Here is the target, the O(6)-alkylguanine repair protein YbaZ from Thiothrix: MAKLSKTARIYAVVQQIPVSCVATYGDIAKLAGLPRHARLVGYALHALPANSELPWYRVVNSQGQLSLGKLSPAGAAEQYERLTSEGVTFTSQGRVPLKHYRWQPHPLAWEAFILNL

And here is the starting design, a minibinder of 73 residues: QSVVEIFIDVGENDDDFDEFVPALIKALRRLSPKDRKEAIRLFIEEGEIVDDDEEEEDFERAVKKIKKEVNEQ

The two are predicted to dock like this:
């Protein structure tokens, strides 16, 4: 069986972010077994097709700021709308408060998930 | 076909920053001048909005080296 590419691992991790949770680009990279590859996560999300059902909008930067996961003039607005519809409440500066919404997968369950990728 | 796929393809084959940047420069040089300018712009802009943690110093060095070696400006 062929080994998953880095981007396929990134997408598999992003798929696991629960509704109403967010993860940083660095979180996704680490969970995919790709430490120090946060920017590769960004490029991989940029490469998603426009009709992707992957929850790219649940990925934010390390300050909780919305980033364009797709190349779109309305990308940040769409990210805001989707997160708001899931019940995420933003700070007055438009940031996601990571203390409240950051995804914290269980260490043992996650280790098993990664081994089965 | 998308210029962002270049960053992905190079990143798939190189796990180390010191191997990644020269491979990226080689790939960028194969592009038309128009696509190369767009690819460099995307590399910088997408990298700047993603994050600022442990990668920041490596990212800044990559941008500097790409601007110096891929032509110039």
């Amino acid at each position: 069986m062929a080994k998953l590419s880095k981007t396929a691992r990134i997408y598999a991790v992003v798929q696991q972010i629960p509704v109403s949770c967010v993860a940083t680009y660095g979180d996704i990279a680490k969970l995919a077994g790709l430490p120090r590859h946060a920017r590769l996560v960004g490029y991989a999300l940029h490469a998603l097709p426009a009709n992707s059902e992957l929850p790219w909008y649940r990925v934010v930067n390390s300050q909780g700021q919305l980033s364009l996961g797709k190349l779109s003039p309305a990308g940040a607005a769409e990210q805001y709308e989707r997160l708001t519809s899931e019940g995420v409440t933003f700070t007055s500066q438009g940031r996601v408060p990571l203390k409240h919404y950051r995804w914290q997968p269980h260490p043992l369950a996650w280790e098993a998930f990664i081994l089965n990728l | 076909q998308s210029v962002v796929e270049i960053f992905i393809d190079v990143g798939e084959n190189d796990d180390d920053f010191d191997e990644f940047v020269p491979a990226l420069i080689k790939a960028l040089r194969r592009l038309s001048p128009k696509d190369r300018k767009e690819a460099i712009r995307l590399f910088i802009e997408e990298g700047e909005i993603v994050d600022d943690d442990e990668e920041e110093e490596d990212f800044e060095r990559a941008v500097k080296k790409i601007k110096k070696e891929v032509n110039e400006q």

The site is largely helical. On the target, Tyr43, Ala44, His46 and Ala47 offer a surface for nonpolar side chains. Lys6 and Thr7 form one polar patch, and the stretch from Arg36 to Arg39 forms another, while Asn61 through Leu71 supply further contacts. The binder approaches with its first, third and fourth helices and two loops. All the structures and binding changes we will see are computed by a model, and none is measured. Each candidate is compared with its parent, the best design up to that point.

We begin in the binder's first helix, with isoleucine 8 to methionine. This candidate is predicted to be a weaker binder than its parent. Ile8 rests against the target's Tyr43 and Ala44, and methionine keeps both while reaching Thr7 and Leu40. Elsewhere, binder Glu45 meets target Leu71, and binder Glu54 loses a backbone hydrogen bond to target Arg36. Perhaps a long, flexible chain fits this spot less comfortably than a compact one. We keep isoleucine.

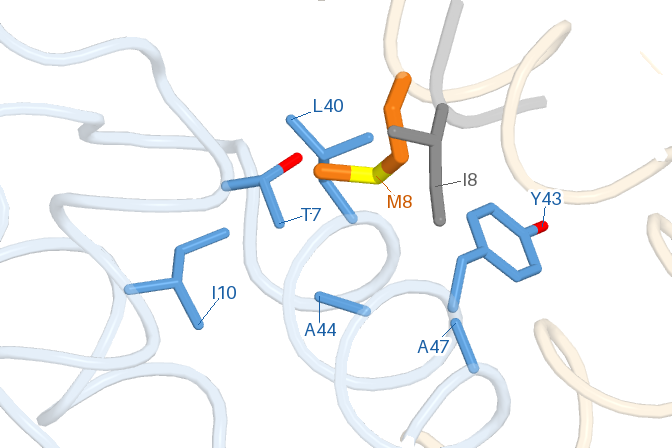
Isoleucine 8 to methionine near target Thr7, Leu40, Tyr43 and Ala44, with the old side chain gray, the new one orange and the target's residues blue. In every panel, a dashed line is a polar contact in that particular model; the description keeps to bonds found in a majority of the models.

Now take valine 4 to proline together with leucine 42 to phenylalanine. Incorporating the pair is expected to boost affinity. Proline, a residue usually tolerated near the start of a helix, stays against the target's His46 and Ala47 but lets go of Tyr43. In the third helix, Leu42 only grazes target Tyr43, His46 and Leu71, whereas phenylalanine settles against them. The broader ring is a plausible source of the gain, though we cannot separate the mutations. Both go into the new parent.

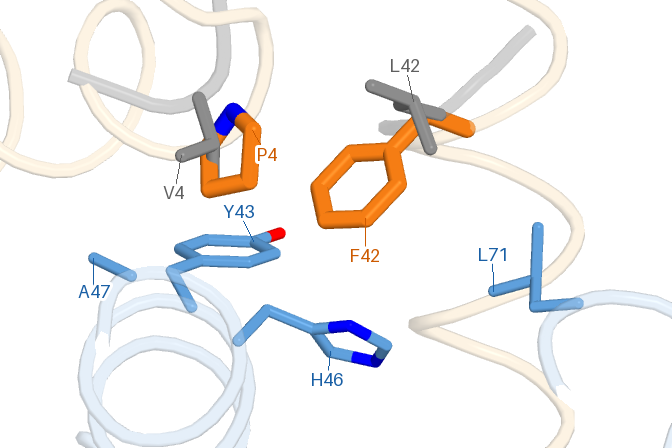
Valine 4 to proline and leucine 42 to phenylalanine, with target Tyr43, His46, Ala47 and Leu71.

Following proline 4 to leucine and aspartate 51 to glutamate, the modelled complex shows impaired binding. Leucine regains contact with the target's Tyr43, but binder Phe43 loses its own. In the loop after the third helix, the longer glutamate reaches target Asn61 and gives up aspartate's hydrogen bond to Gln63. The salt bridge to target Lys6 also passes from binder Asp15 to Asp14. Either mutation could be responsible, and neither is kept.

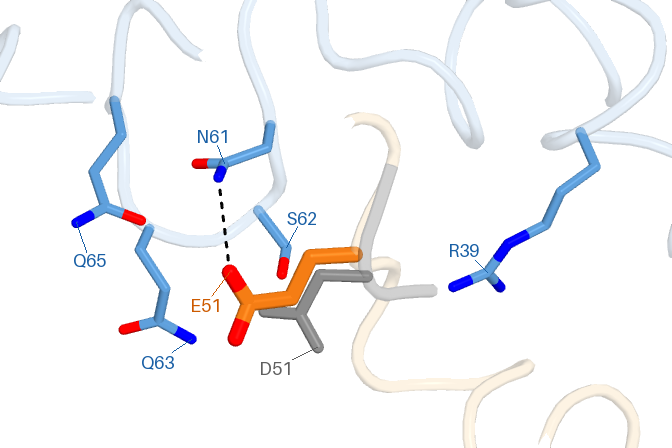
Aspartate 51 to glutamate, with target Asn61, Ser62 and Gln63.

Next comes isoleucine 8 to valine, which makes a stronger predicted binder of the target. Valine touches the same target residues, Tyr43 and Ala44, with one carbon fewer. Meanwhile, binder Glu12 comes up against target Thr7, and binder Asp51 gains contact with Asn61 and a hydrogen bond to the backbone of Ser62. Remembering methionine, we might infer that a smaller side chain here lets the whole binder sit better. Val8 joins the parent.

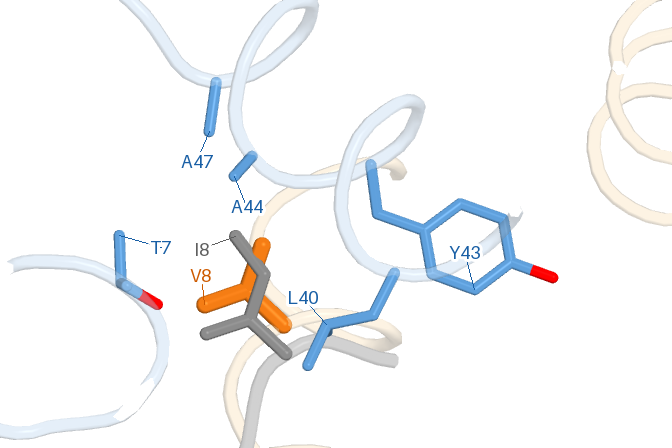
Isoleucine 8 to valine, with target Tyr43 and Ala44.

Incorporating glutamate 12 to glycine and glutamate 55 to glutamine is predicted to reduce affinity sharply. The model can no longer place the binder reliably, so we can only consider what the parent had. Glu12 hydrogen-bonds to the backbone of target Lys6 and Thr7 and to the Thr7 side chain. Glu55, in the fourth helix, bonds to the target backbone from His37 to Arg39 and forms a salt bridge with Arg39. Removing one side chain and neutralizing the other probably loosens both anchors. The glutamates stay.

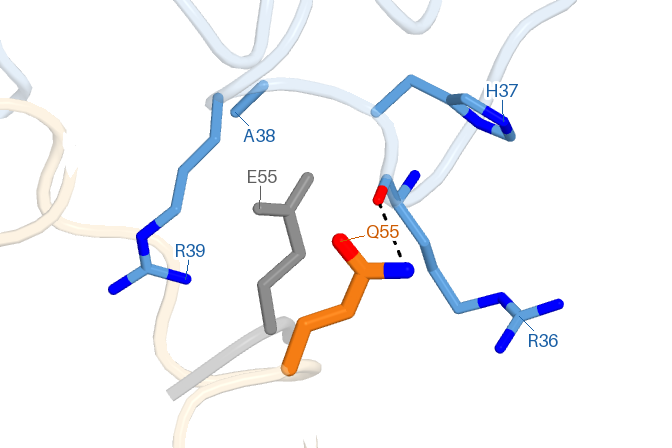
Glutamate 55 to glutamine, with target Arg36, His37, Ala38 and Arg39.

After glutamate 48 to aspartate, the complex shows essentially unchanged binding in the model. Neither residue makes lasting contact with the target from this third-helix position, and the charge is the same, which probably explains the indifference. Binder Val8 slips off target Ala44 at no evident cost. The parent stands.

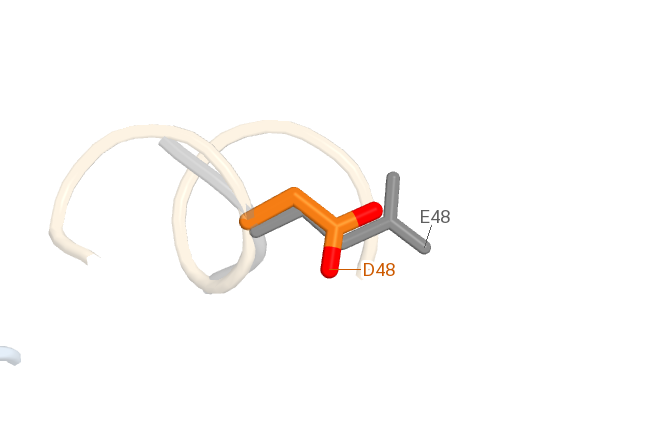
Glutamate 48 to aspartate, with no target residue close enough to draw.

With proline 4 to alanine and glutamate 46 to leucine, we get a weaker predicted binder. Alanine preserves proline's contacts with target His46 and Ala47. Binder Glu46, in the third helix, lies along target Gly42, Tyr43 and His46 and hydrogen-bonds to the histidine. Leucine cannot make that bond, and it trades His46 for Leu71. Binder Asp51 also loses its bond to target Gln63. The missing histidine bond is a reasonable suspect, but alanine may contribute, and we drop both mutations.

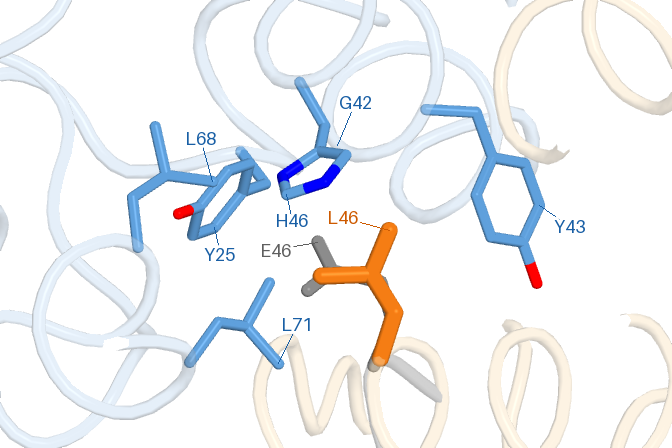
Glutamate 46 to leucine, with target Gly42, Tyr43, His46 and Leu71.

Changing the binder's phenylalanine 43 to tyrosine is expected to cut affinity severely. In the parent, this third-helix ring lies against the target's own Tyr43. With just a hydroxyl added, the model finds no trustworthy arrangement for the complex. That polar group may have neither room nor a partner, at the interface or within the binder, but we have no new contacts to tell us. Phenylalanine remains.

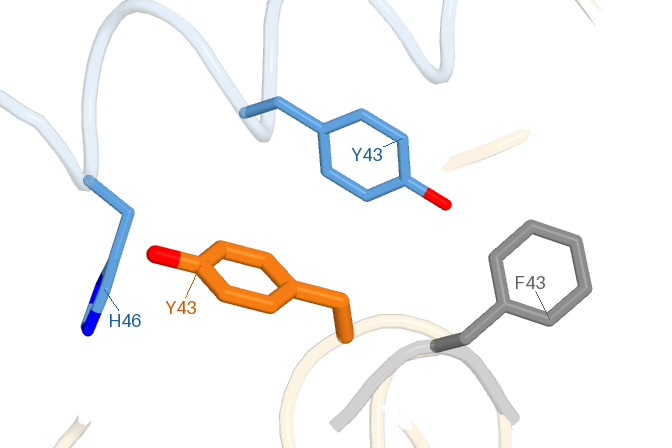
The binder's phenylalanine 43 to tyrosine, with target Tyr43 and His46.

Following glutamate 12 to aspartate, the computed binding is impaired. Aspartate still hydrogen-bonds to the backbone of target Lys6 and Thr7 and to the Thr7 side chain. It loses glutamate's snug contact with Ser5, Lys6 and Thr7, however, along with the bond from its own backbone to Lys6. Binder Asp15 loses its salt bridge to that lysine, and binder Glu55 loosens its hold on target His37 and Ala38. The charge is unchanged, so length seems to matter, and we keep Glu12.

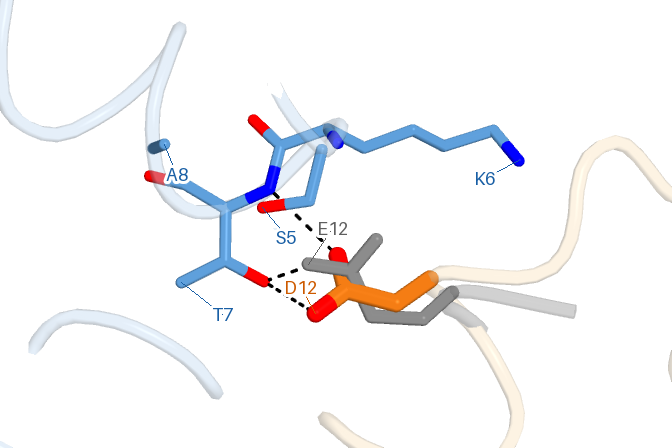
Glutamate 12 to aspartate, with target Ser5, Lys6 and Thr7.

The candidate carrying isoleucine 49 to alanine and glutamate 55 to aspartate is predicted to be a much weaker binder. At the end of the third helix, alanine keeps the backbone bond to target Asn61 but loses contact with Ser67. Aspartate keeps its salt bridge and hydrogen bond with target Arg39 but no longer engages His37 or Ala38. Both side chains appear to fall short of their partners, and we cannot divide the loss between them. The parent is unchanged.

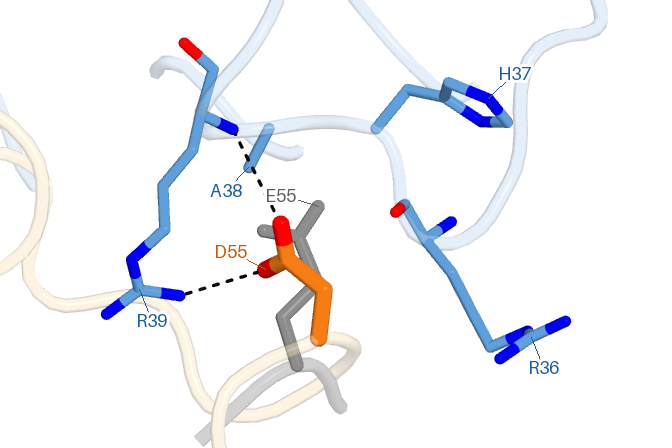
Glutamate 55 to aspartate, with target Arg36, His37, Ala38 and Arg39.

Incorporating phenylalanine 42 to glycine and valine 50 to isoleucine should, by the model, reduce affinity greatly. Glycine abandons the ring's contacts with target Tyr43, His46 and Leu71, and may also destabilize its helix. In the loop, isoleucine retains valine's contacts with target Tyr25, Ala38 and Arg39 and adds Gly42, while binder Glu55 loses its hold on His37 and Ala38. Losing the ring looks costly, though crowding by isoleucine is possible too. Neither goes forward.

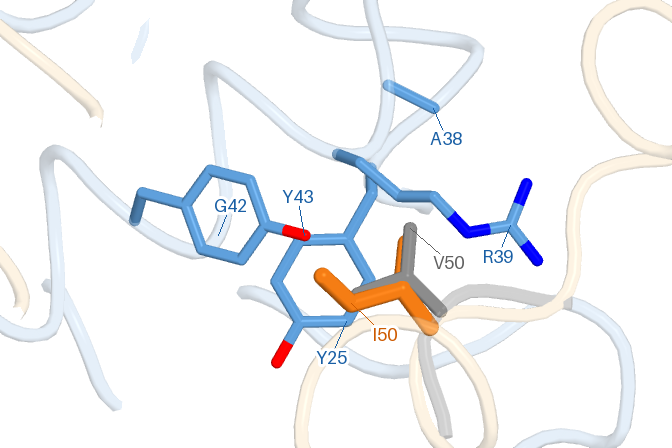
Valine 50 to isoleucine, with target Tyr25, Ala38, Arg39 and Gly42.

After isoleucine 49 to leucine and glutamate 55 to serine, the modelled complex binds less well. Leucine keeps its contacts with target Asn61 and Ser67 and extends to Lys70 and Leu71. Serine touches target Arg36 and hydrogen-bonds to Arg39, but the salt bridge and the bonds to the target backbone are gone. Whatever leucine adds apparently cannot make up for that, so we stay with the parent.

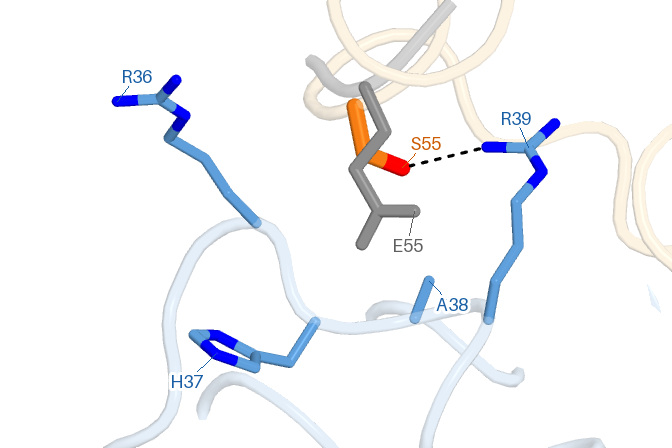
Glutamate 55 to serine, with target Arg36, His37, Ala38 and Arg39.

Back in the first helix, glycine 11 to serine gives a binder predicted to be about as effective as its parent. The backbone bond to target Lys6 survives, and the new side chain meets Leu40. In exchange, binder Val8 loses target Ala44, and binder Glu12 lies less closely against Thr7. These small changes may simply cancel, and the parent keeps glycine.

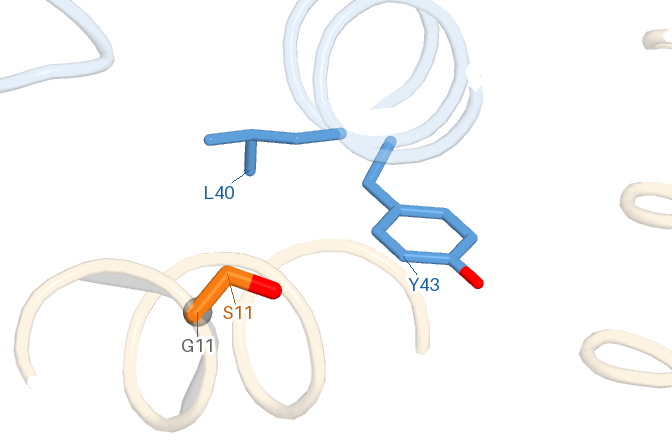
Glycine 11 to serine, with target Leu40 and Tyr43.

Incorporating glutamate 5 to valine and phenylalanine 59 to valine is expected to lower affinity drastically. Binder Glu5 only brushes target Ala47, while Phe59, in the fourth helix, leans against target Arg39. The mutated binder cannot be positioned with any confidence. Losing the ring could leave the arginine, or the binder's own core, unsupported, and valine is a poor helix former at either position. Both mutations are set aside.

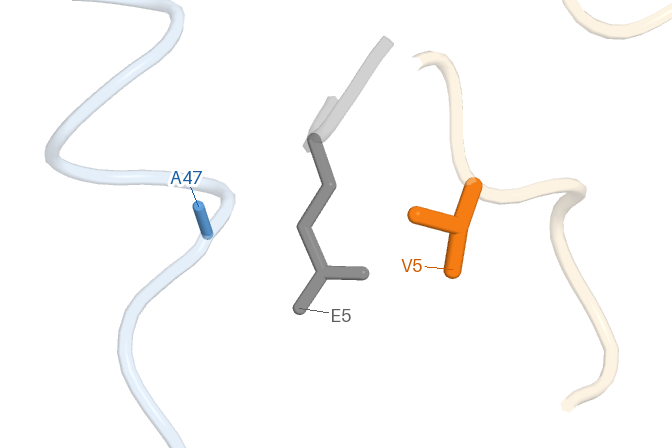
Glutamate 5 to valine beside target Ala47, with the candidate laid onto the earlier design's pose.

Following phenylalanine 20 to histidine, the complex shows badly impaired binding in the model. Phe20 belongs to the second helix and has only a glancing contact with target Tyr43, which histidine does not sustain. Binder Glu12 also eases away from target Thr7, and binder Asp51 from Asn61 and the Ser62 backbone. These losses hardly explain so large an effect, so perhaps the nonpolar ring supports the binder's fold. We keep it.

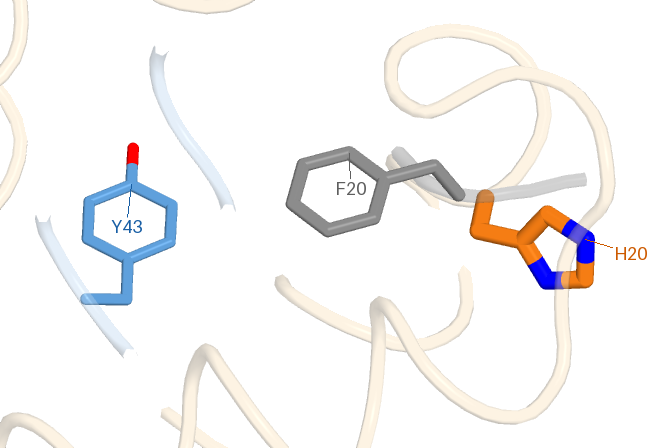
Phenylalanine 20 to histidine, with target Tyr43.

Now consider glycine 11 to serine together with aspartate 14 to asparagine. This candidate is predicted to be a stronger binder than its parent. Serine again meets target Leu40, with the same small losses at binder Val8 and Glu12, and binder Asp51 gives up its bond to target Gln63. In the loop after the first helix, asparagine only skims target Lys6, just as aspartate does. Since serine alone made little difference, the gain seems to need Asn14, by itself or with Ser11, although the contacts do not show why. Both mutations are carried forward.

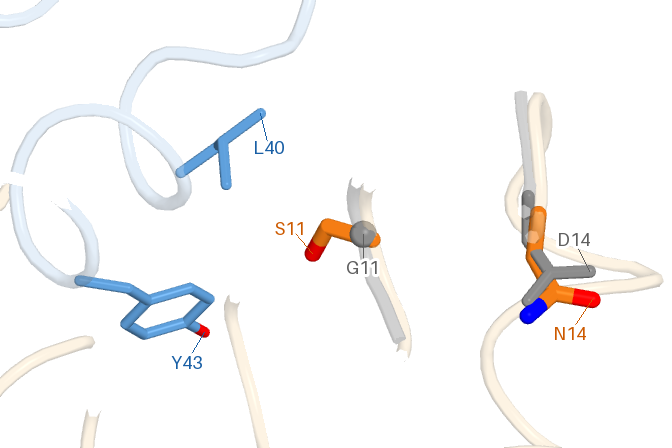
Glycine 11 to serine and aspartate 14 to asparagine, with target Leu40 and Tyr43.

That candidate is the best overall, with a confidently modelled interface and far better predicted binding than the starting design. It carries Pro4, Val8, Ser11, Asn14 and Phe42, and here is its sequence: QSVPEIFVDVSENNDDFDEFVPALIKALRRLSPKDRKEAIRFFIEEGEIVDDDEEEEDFERAVKKIKKEVNEQ

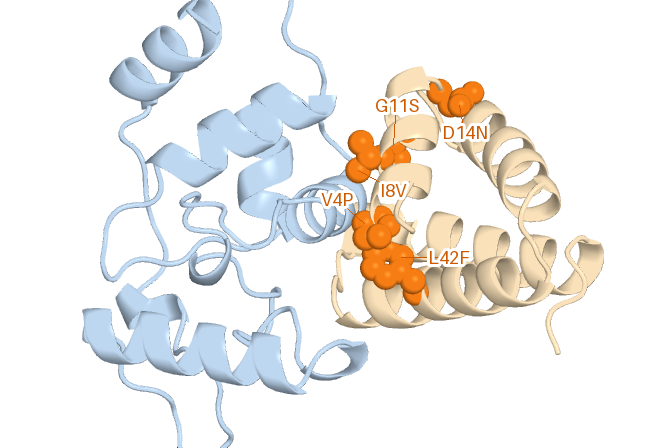
The final complex, with the target pale blue, the binder pale orange and the side chains that differ from the start as orange spheres.

So what does this target want? The predictions favor a closely fitted nonpolar cluster around its Tyr43 and His46. On the binder, that means a compact valine at 8 and phenylalanines at 7, 42 and 43, with proline at 4 and a hydrogen-bonding glutamate at 46 alongside.

On either side, the predictions favor long acidic side chains: binder Glu12 for the target's Lys6 and Thr7, and binder Glu55 for the stretch from Arg36 to Arg39, although position 55 was only ever changed together with another. Binder Val50, Glu56 and Phe59 also surround target Arg39, binder Asp51 holds Ser62, and Ser11 with Asn14 is preferred near Lys6.

The things to avoid, by these predictions, are a longer side chain at binder position 8, a hydroxyl on the ring at 43, histidine in place of Phe20, and shortening or neutralizing the anchoring glutamates. Reaching more of the target is no guarantee of better predicted binding, and keeping those anchors seated appears to matter more.